# Shaping a minibinder for a Meloidogyne L-fucosyltransferase

A tryptophan juts from a helix, with a second tryptophan right beside it. It marks our site on an L-fucosyltransferase from Meloidogyne, a surface that mixes aromatic and aliphatic side chains with charged ones.

The target sequence: MGILAEIKKVDINDFYQIFQSPNSPLLIGIHARHGIDLTMHQRNQRYGHTVATSEYYKNAMEFFTKKIKNNLIIFLVISDNMSWAKRNIGGIEGSNKRIFIKYLNSGYREIDMAILAKCNHLIISTGTFSWWSAYLLQTKKNNSKIIYFGDWPKKGSLLERIVEKRDYFMPSWIPMK

The starting binder, 66 residues long: MKGLRLFLPNGSFYEISPKNFKAAGVLVIDVEAFDDDDDDDEDLVRVYKQARRLAKRFGVKVILKF

Computed backbone of the complex, before any changes:
């Protein structure tokens, strides 16, 4: 909760140079919440919380690679379970020299959210960290595309009964499975 | 209300009151506050319904924190 001053780090000069050129790389943030505290907690399962699947991430990434042909695409993966993320989010590069996946571990949630909020587009997980990252990004870049996991909440669950997804997610956000 | 907070875009939050709803924000229900067994399901439903009424009145969103 505490405020962290913006933490300026590192070698961003090369990063800045890339953004200044025509056809600069597009940054697509991916947030993957798959930690054991979320997936194994009985309260969350009882209420009907679901976790985004590897197929969801594959489909969401392909949405962008099929629509964006003229840019380098860099998928920036931030996760609370990087082992899961590296095993399950990837494999779309193929022989395609314009698609890259980078797995980032800043060590600080506030920096991770700031990184996601500075991307061009987002593929989010279920949960508030993802939701806030997308909200903040779209506040600054209203033409950003936000992909969210559409098989949430679980059918028949308490959360499905009470949550109205049209009120929960922004109208411009795109559900995928 | 149990588990309910209003968050501002700058990341601060405060308890819900009629005066707080003049500010833009997002209502967040902390599901962890509903860890007790038997009555917590009905409490969560009640809090969510109230949060949605408040959110509709003041043009804000309601989300859940797990």
């Amino acid at each position: 909760m505490g405020i962290l001053a913006e933490i300026k780090k590192v070698d961003i000069n090369d990063f800045y140079q890339i953004f200044q050129s025509p056809n600069s790389p597009l940054l697509i943030g991916i947030h993957a919440r798959h930690g054991i505290d979320l997936t194994m907690h009985q309260r969350n399962q009882r209420y009907g919380h679901t976790v985004a699947t590897s197929e969801y991430y594959k489909n969401a990434m392909e949405f962008f690679t099929k629509k964006i042909k003229n840019n380098l695409i860099i998928f920036l993966v931030i996760s609370d379970n990087m082992s899961w993320a590296k095993r399950n989010i990837g494999g779309i590069e193929g022989s395609n020299k314009r698609i890259f996946i980078k797995y980032l571990n800043s060590g600080y949630r506030e920096i991770d959210m700031a990184i996601l909020a500075k991307c061009n587009h987002l593929i989010i997980s279920t949960g508030t960290f993802s939701w806030w990252s997308a909200y903040l990004l779209q506040t600054k870049k209203n033409n950003s595309k936000i992909i969210y996991f559409g098989d949430w909440p679980k059918k028949g669950s308490l959360l499905e009964r009470i949550v109205e997804k049209r009120d929960y997610f922004m109208p411009s956000w795109i559900p995928m499975k | 209300m149990k588990g309910l907070r209003l968050f501002l875009p700058n990341g601060s939050f405060y308890e819900i009151s009629p005066k707080n709803f003049k500010a833009a924000g997002v209502l967040v229900i902390d599901v962890e506050a509903f860890d007790d067994d038997d009555d917590d399901d009905e409490d969560l439903v009640r809090v969510y319904k109230q949060a949605r009424r408040l959110a509709k009145r003041f043009g804000v969103k309601v989300i859940l924190k797990f």

Every structure and outcome here comes from computation, and none has been checked by experiment.

At the start, the binder's second and third strands lie against that tryptophan, Trp131, while its helix runs past the target's Tyr47 and Ile162. We compare each mutant with the baseline, the best design up to that point.

## 1. D39V

What is the expected binding outcome of D39V, in the binder's helix?

Prediction: Probably diminished binding.

The binder's Asp39 has no stable contact with the target, yet with valine there the complex cannot be modelled reliably. The contacts offer no explanation. Valine is a poor helix former and removes a surface charge, so the trouble may lie within the binder. We keep the starting design.

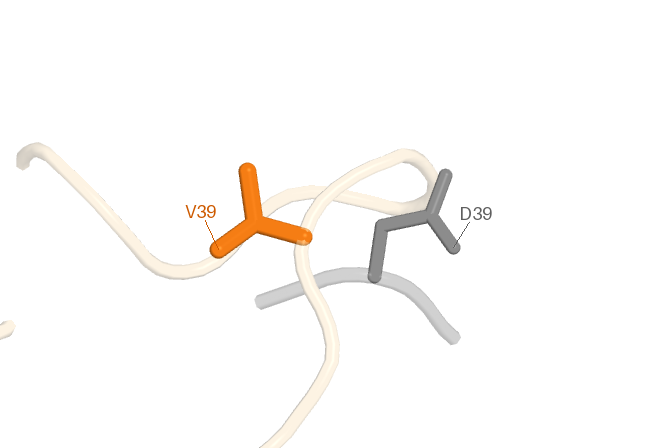
D39V, with no target residue near enough to draw; close-ups show old side chains in gray, new ones in orange and target residues in blue. Here and below, any dashes link polar atoms that lie close in one sampled model; some don't hold up in repeat predictions, and the text doesn't count them.

## 2. D41T and L44K

What's the binding verdict on D41T with L44K, both in the helix?

Prediction: Unfavorable, with much weaker binding.

The binder's Asp41 forms a salt bridge with the target's Arg46, hydrogen-bonds to Tyr47 and rests against Leu158. The binder's Leu44 also leans on Tyr47. The mutant has no dependable binding arrangement. Threonine cannot make that salt bridge, and lysine brings charge to a hydrophobic contact, so either could be responsible. Both are dropped.

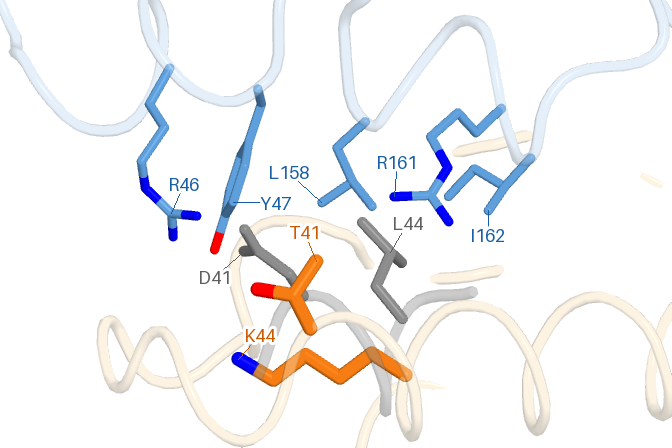
D41T and L44K beside the target's Arg46, Tyr47, Leu158, Arg161 and Ile162.

## 3. L44F

Is L44F a neutral change as far as binding goes?

Prediction: No, it's beneficial.

Where leucine reaches only the target's Tyr47, phenylalanine also reaches Leu158, Leu159 and Ile162. The broad ring appears to fill a hydrophobic patch that leucine leaves partly open. The binder's Asp41 gives up Leu158, but its Val31 and Phe34 gain backbone hydrogen bonds to the target's Arg43, and its Asp38 pairs with Arg46. L44F enters the baseline.

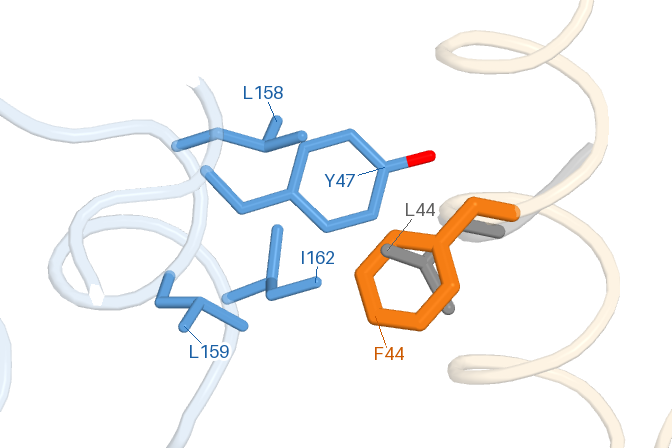
L44F among the target's Tyr47, Leu158, Leu159 and Ile162.

## 4. F44T and I63V

True or false: F44T with I63V would boost the binder's affinity for the target.

Prediction: False; affinity falls sharply.

The binder's Phe44 covers the patch we just met, and its Ile63, in the third strand, nestles against the target's Thr128, Trp131 and Tyr168. With both shortened, the model finds no convincing placement. Losing nonpolar surface in two places is a plausible cause, though we cannot divide the blame. The baseline stands.

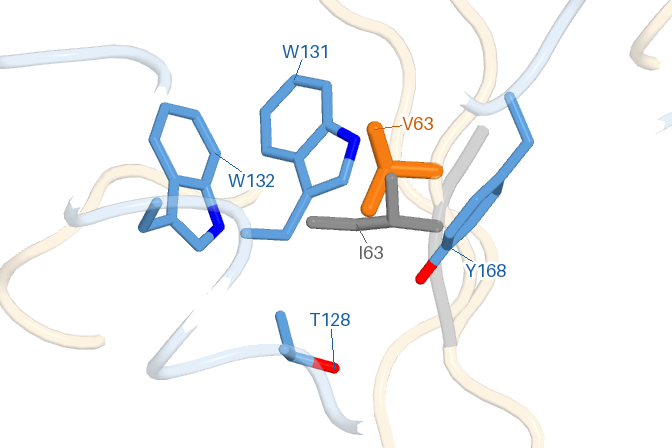
I63V beside the target's Thr128, Trp131, Trp132 and Tyr168.

## 5. S17K and K56R

Would S17K in a loop, with K56R in the helix, be a gain or a loss for binding?

Prediction: A large gain.

Binder position 17 makes no lasting contact as serine or lysine. Nor does Lys56, but Arg56 forms a salt bridge with the target's Asp167, perhaps because its longer, forked side chain reaches the carboxylate more easily.

The binder's Arg52 also gains a hydrogen bond to the target's Ile162 backbone, and its Leu64 meets Leu159, while its Asp38 loses the bridge to Arg46. Arg56 is the tempting explanation, but neither mutation is tested alone. Both are carried forward.

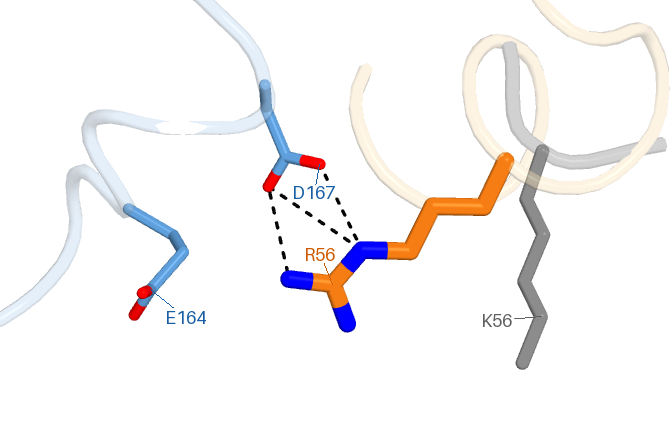
K56R near the target's Glu164 and Asp167.

## 6. V28T

What should we expect of V28T, in the second strand?

Prediction: Probably diminished binding.

Valine and threonine are similar in shape, and both only graze the target's Thr128. Farther away, the binder's Pro9 leaves the target's Trp132 and Tyr135, while its Ala23 meets Trp132 and its Ala24 meets both. Replacing a methyl with a hydroxyl may disturb the binder's own packing. Valine stays.

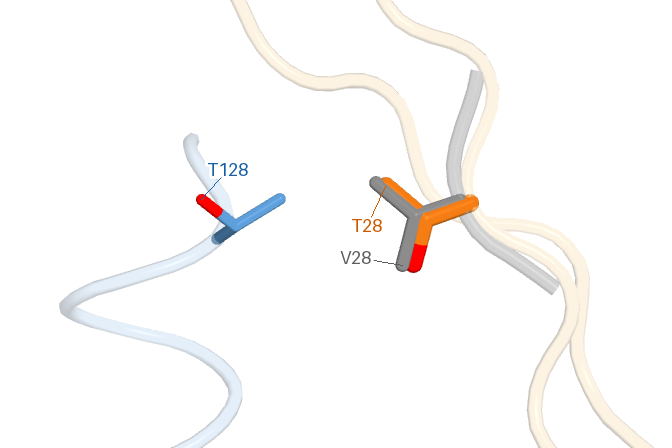
V28T next to the target's Thr128.

## 7. F44V

What's the binding verdict on F44V?

Prediction: Unfavorable, with weaker binding.

The binder's Phe44 now touches the target's Tyr47, Leu159 and Ile162; valine keeps only Tyr47. The binder's Leu64 also loses Trp152 and Leu159, and its Arg52 loses the bond to Ile162. New polar contacts with the target's Arg43, Arg46 and Glu164 apparently do not compensate. Like the comparison with leucine, this suggests the patch needs bulk, and we retain phenylalanine.

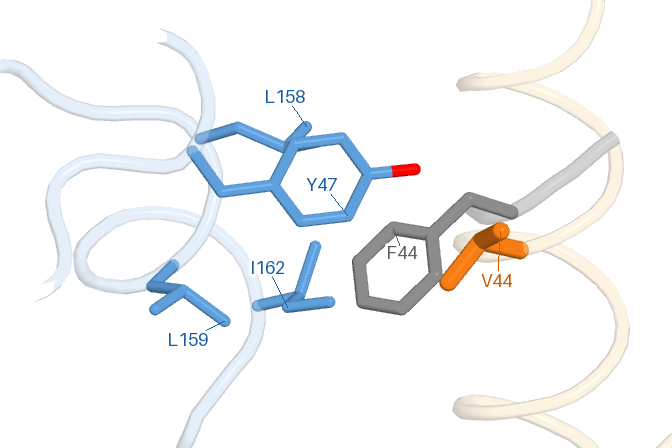
F44V facing the target's Tyr47, Leu158, Leu159 and Ile162.

## 8. V62L and L64Q

Are V62L and L64Q, together in the third strand, neutral for binding?

Prediction: No, they're detrimental.

Binder position 62 keeps its backbone hydrogen bond with the target's Asp167. Gln64 still touches Trp152, Leu159 and Tyr168, but lacks leucine's backbone bond to Tyr168. Nearby, the binder's Lys61 and Lys65 lose packing, and its Phe66 trades the target's Asn44 for Thr126 and Gly127. A polar amide probably suits these hydrophobic neighbours poorly, although V62L may contribute. Neither is kept.

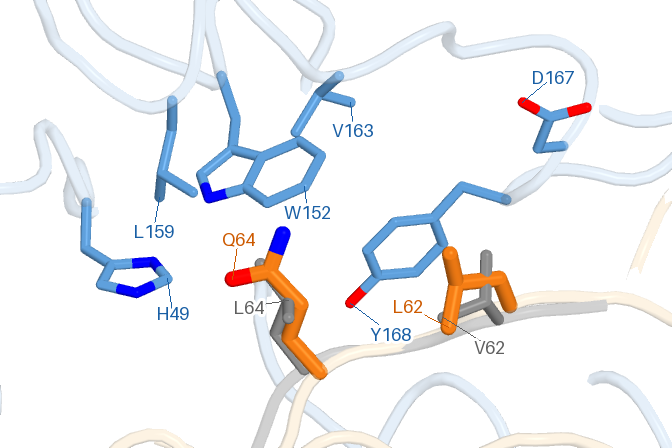
V62L and L64Q with the target's His49, Trp152, Leu159, Val163, Asp167 and Tyr168.

## 9. A24V

True or false: A24V, in a loop, would raise affinity.

Prediction: False; affinity stays about level.

The binder's Ala24 just brushes the target's Tyr135, and valine sits more fully against it. Why no benefit? Perhaps a small contact at the rim buries too little surface to matter. The baseline keeps alanine.

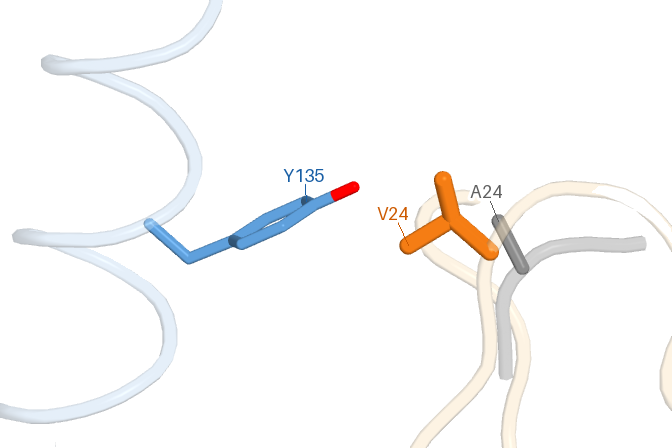
A24V against the target's Tyr135.

## 10. F66Y

Would F66Y, at the binder's C-terminus, be a gain or a loss?

Prediction: Neither one; binding is about the same.

Both residues make a backbone hydrogen bond to the target's Arg33 and contact its Asn44 and His49. Tyrosine gives up Trp152 and Leu159 but picks up the target's Leu38, while the binder's Phe44 adds Leu158. The exchanges seem to balance, and Phe66 remains.

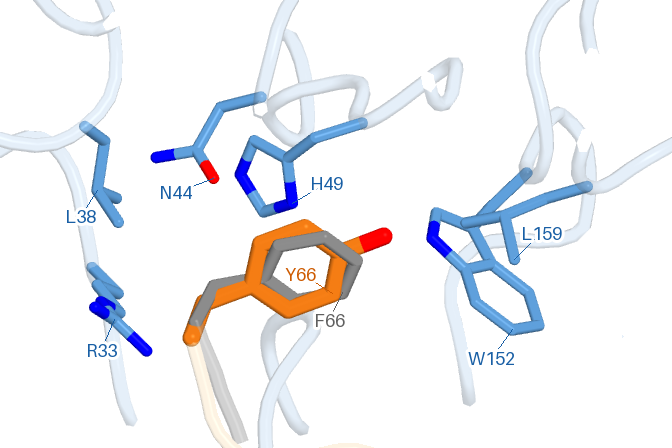
F66Y amid the target's Arg33, Leu38, Asn44, His49, Trp152 and Leu159.

## 11. D38L

What is the expected binding outcome of D38L, in the helix?

Prediction: Probably diminished binding.

The binder's Asp38 only skims the target's Arg46, and leucine finds no regular partner. The binder's Phe44 gains Leu158 as its Pro9 loses Trp132. Charges attract at a distance, so even a loosely placed acid may help near arginine. We keep the aspartate.

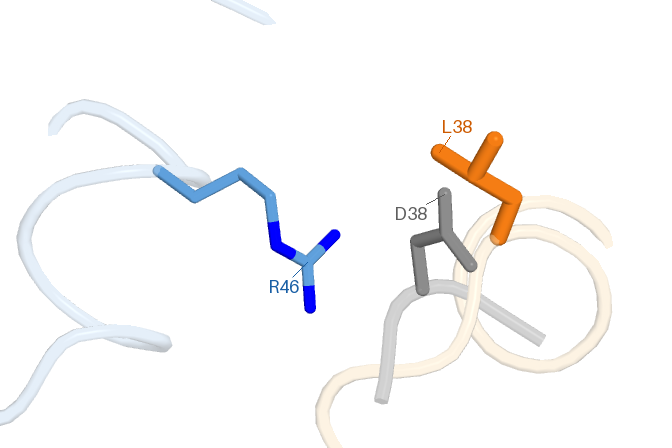
D38L near the target's Arg46.

## 12. E32S

What's the binding verdict on E32S, in the loop before the helix?

Prediction: Favorable, with stronger binding.

Glutamate and serine alike make only glancing contact with the target's Arg43, and nothing else shifts, so the contacts leave this unexplained. Serine might ease charge repulsion within this very acidic stretch of the binder. E32S joins the baseline.

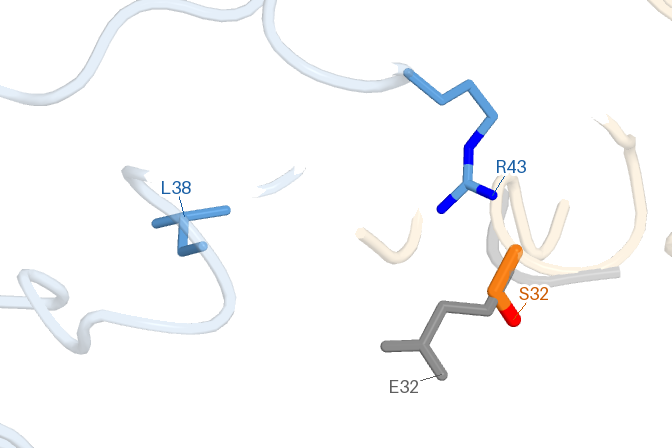
E32S near the target's Leu38 and Arg43.

## 13. R52K

Is R52K, in the helix, a neutral change for binding?

Prediction: No, it's strongly detrimental.

The binder's Arg52 hydrogen-bonds to the backbone of the target's Ile162. Lysine instead pairs with Asp167, and the binder's Arg56 loses its own bridge there. The binder's Lys61 gains a bond to Asp167's backbone, but its Val45 leaves Ile162 and its Pro9 leaves Tyr135. The charge is unchanged, so arginine's reach and hydrogen-bond geometry probably matter. Arg52 stays.

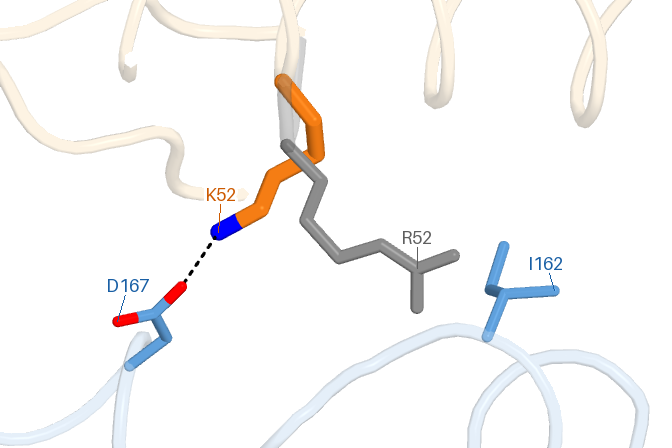
R52K with the target's Ile162 and Asp167.

## 14. V28T and R57K

True or false: V28T with the helix mutation R57K would boost affinity.

Prediction: False; affinity goes down.

Binder position 28 still only grazes the target's Thr128, and position 57 holds no contact as either residue. The interface reveals no cause, though the result agrees with the earlier V28T mutant. We adopt neither.

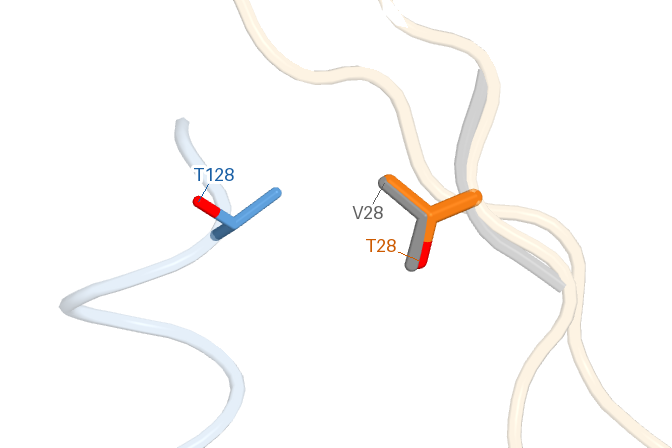
V28T beside the target's Thr128.

## 15. V28T

Would V28T alone be a gain or a loss on the present baseline?

Prediction: A large loss.

The faint contact with the target's Thr128 persists. The binder's Pro9 again parts from Trp132 and Tyr135, and its Asp36 stops resting on the target's Arg43. Every mutant containing Thr28 fares worse, which suggests a structural role for valine, so we keep it.

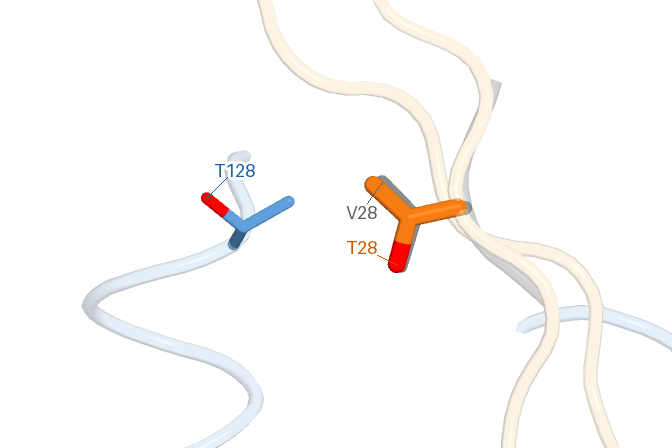
V28T alongside the target's Thr128.

## 16. P18A and K49E

What do we expect from P18A in a loop, with K49E in the helix?

Prediction: Probably much diminished binding.

Neither binder position has a consistent target contact, before or after. The binder's Phe7 replaces Pro9 on the target's Trp132, and its Arg56 settles against Asp167, but this hardly explains so large a drop. Removing proline might loosen the loop, or the charge reversal might upset electrostatics. Both are discarded.

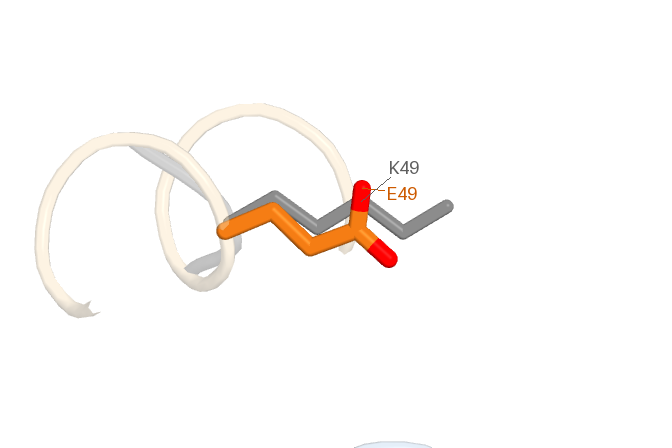
K49E, with no target residue close enough to show.

## 17. R52K and R57K

What's the binding verdict on R52K with R57K?

Prediction: Unfavorable, with weaker binding.

The binder's Lys52 again trades the hydrogen bond to the target's Ile162 for a bridge to Asp167, and its Val45 again loses Ile162. Position 57 remains without a partner. Both Lys52 mutants loosen the hold on Ile162, making that a likely common cause. The baseline is unchanged.

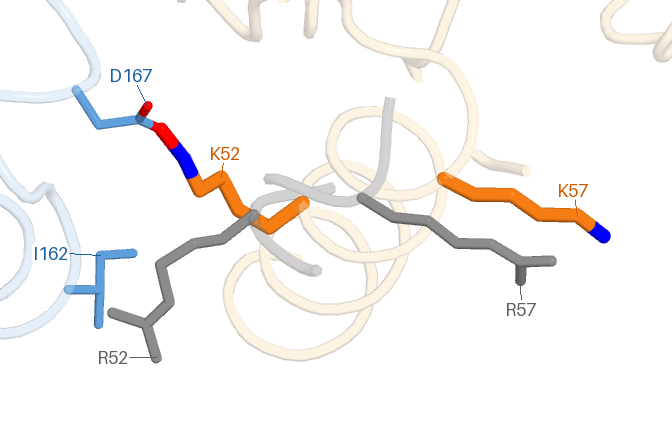
R52K and R57K, shown with the target's Ile162 and Asp167.

## What does this target want?

The best design carries S17K, E32S, L44F and K56R. It is predicted to bind far better than the start, through a confidently modelled interface.

Its sequence: MKGLRLFLPNGSFYEIKPKNFKAAGVLVIDVSAFDDDDDDDEDFVRVYKQARRLARRFGVKVILKF

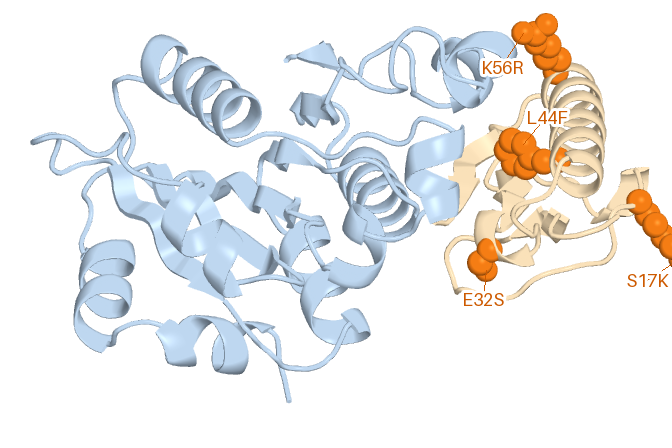
The final complex, with the target in pale blue, the binder in pale orange and the side chains that differ from the start as orange spheres.

The predictions favor a large aromatic at binder position 44, spanning the target's Tyr47, Leu159 and Ile162, with the binder's Val45 and Tyr48 extending the hydrophobic cover. They favor arginine at 52, bonded to the Ile162 backbone, and probably at 56, facing Asp167. Binder acids at 36, 38 and 41 appear to suit the target's Arg46, while serine does better than glutamate at 32.

The binder's nonpolar Ile63 and Leu64 cover the target's Trp131, Trp152 and Tyr168, though their mutations come only in pairs. Its Pro9 and Val26 cover Trp132, and position 66 accepts phenylalanine or tyrosine.

The predictions argue against shrinking position 44, putting lysine at 52 or threonine at 28, and making 38 or 39 hydrophobic. They also urge caution with residues that seem idle, since changes away from the interface can still weaken modelled binding.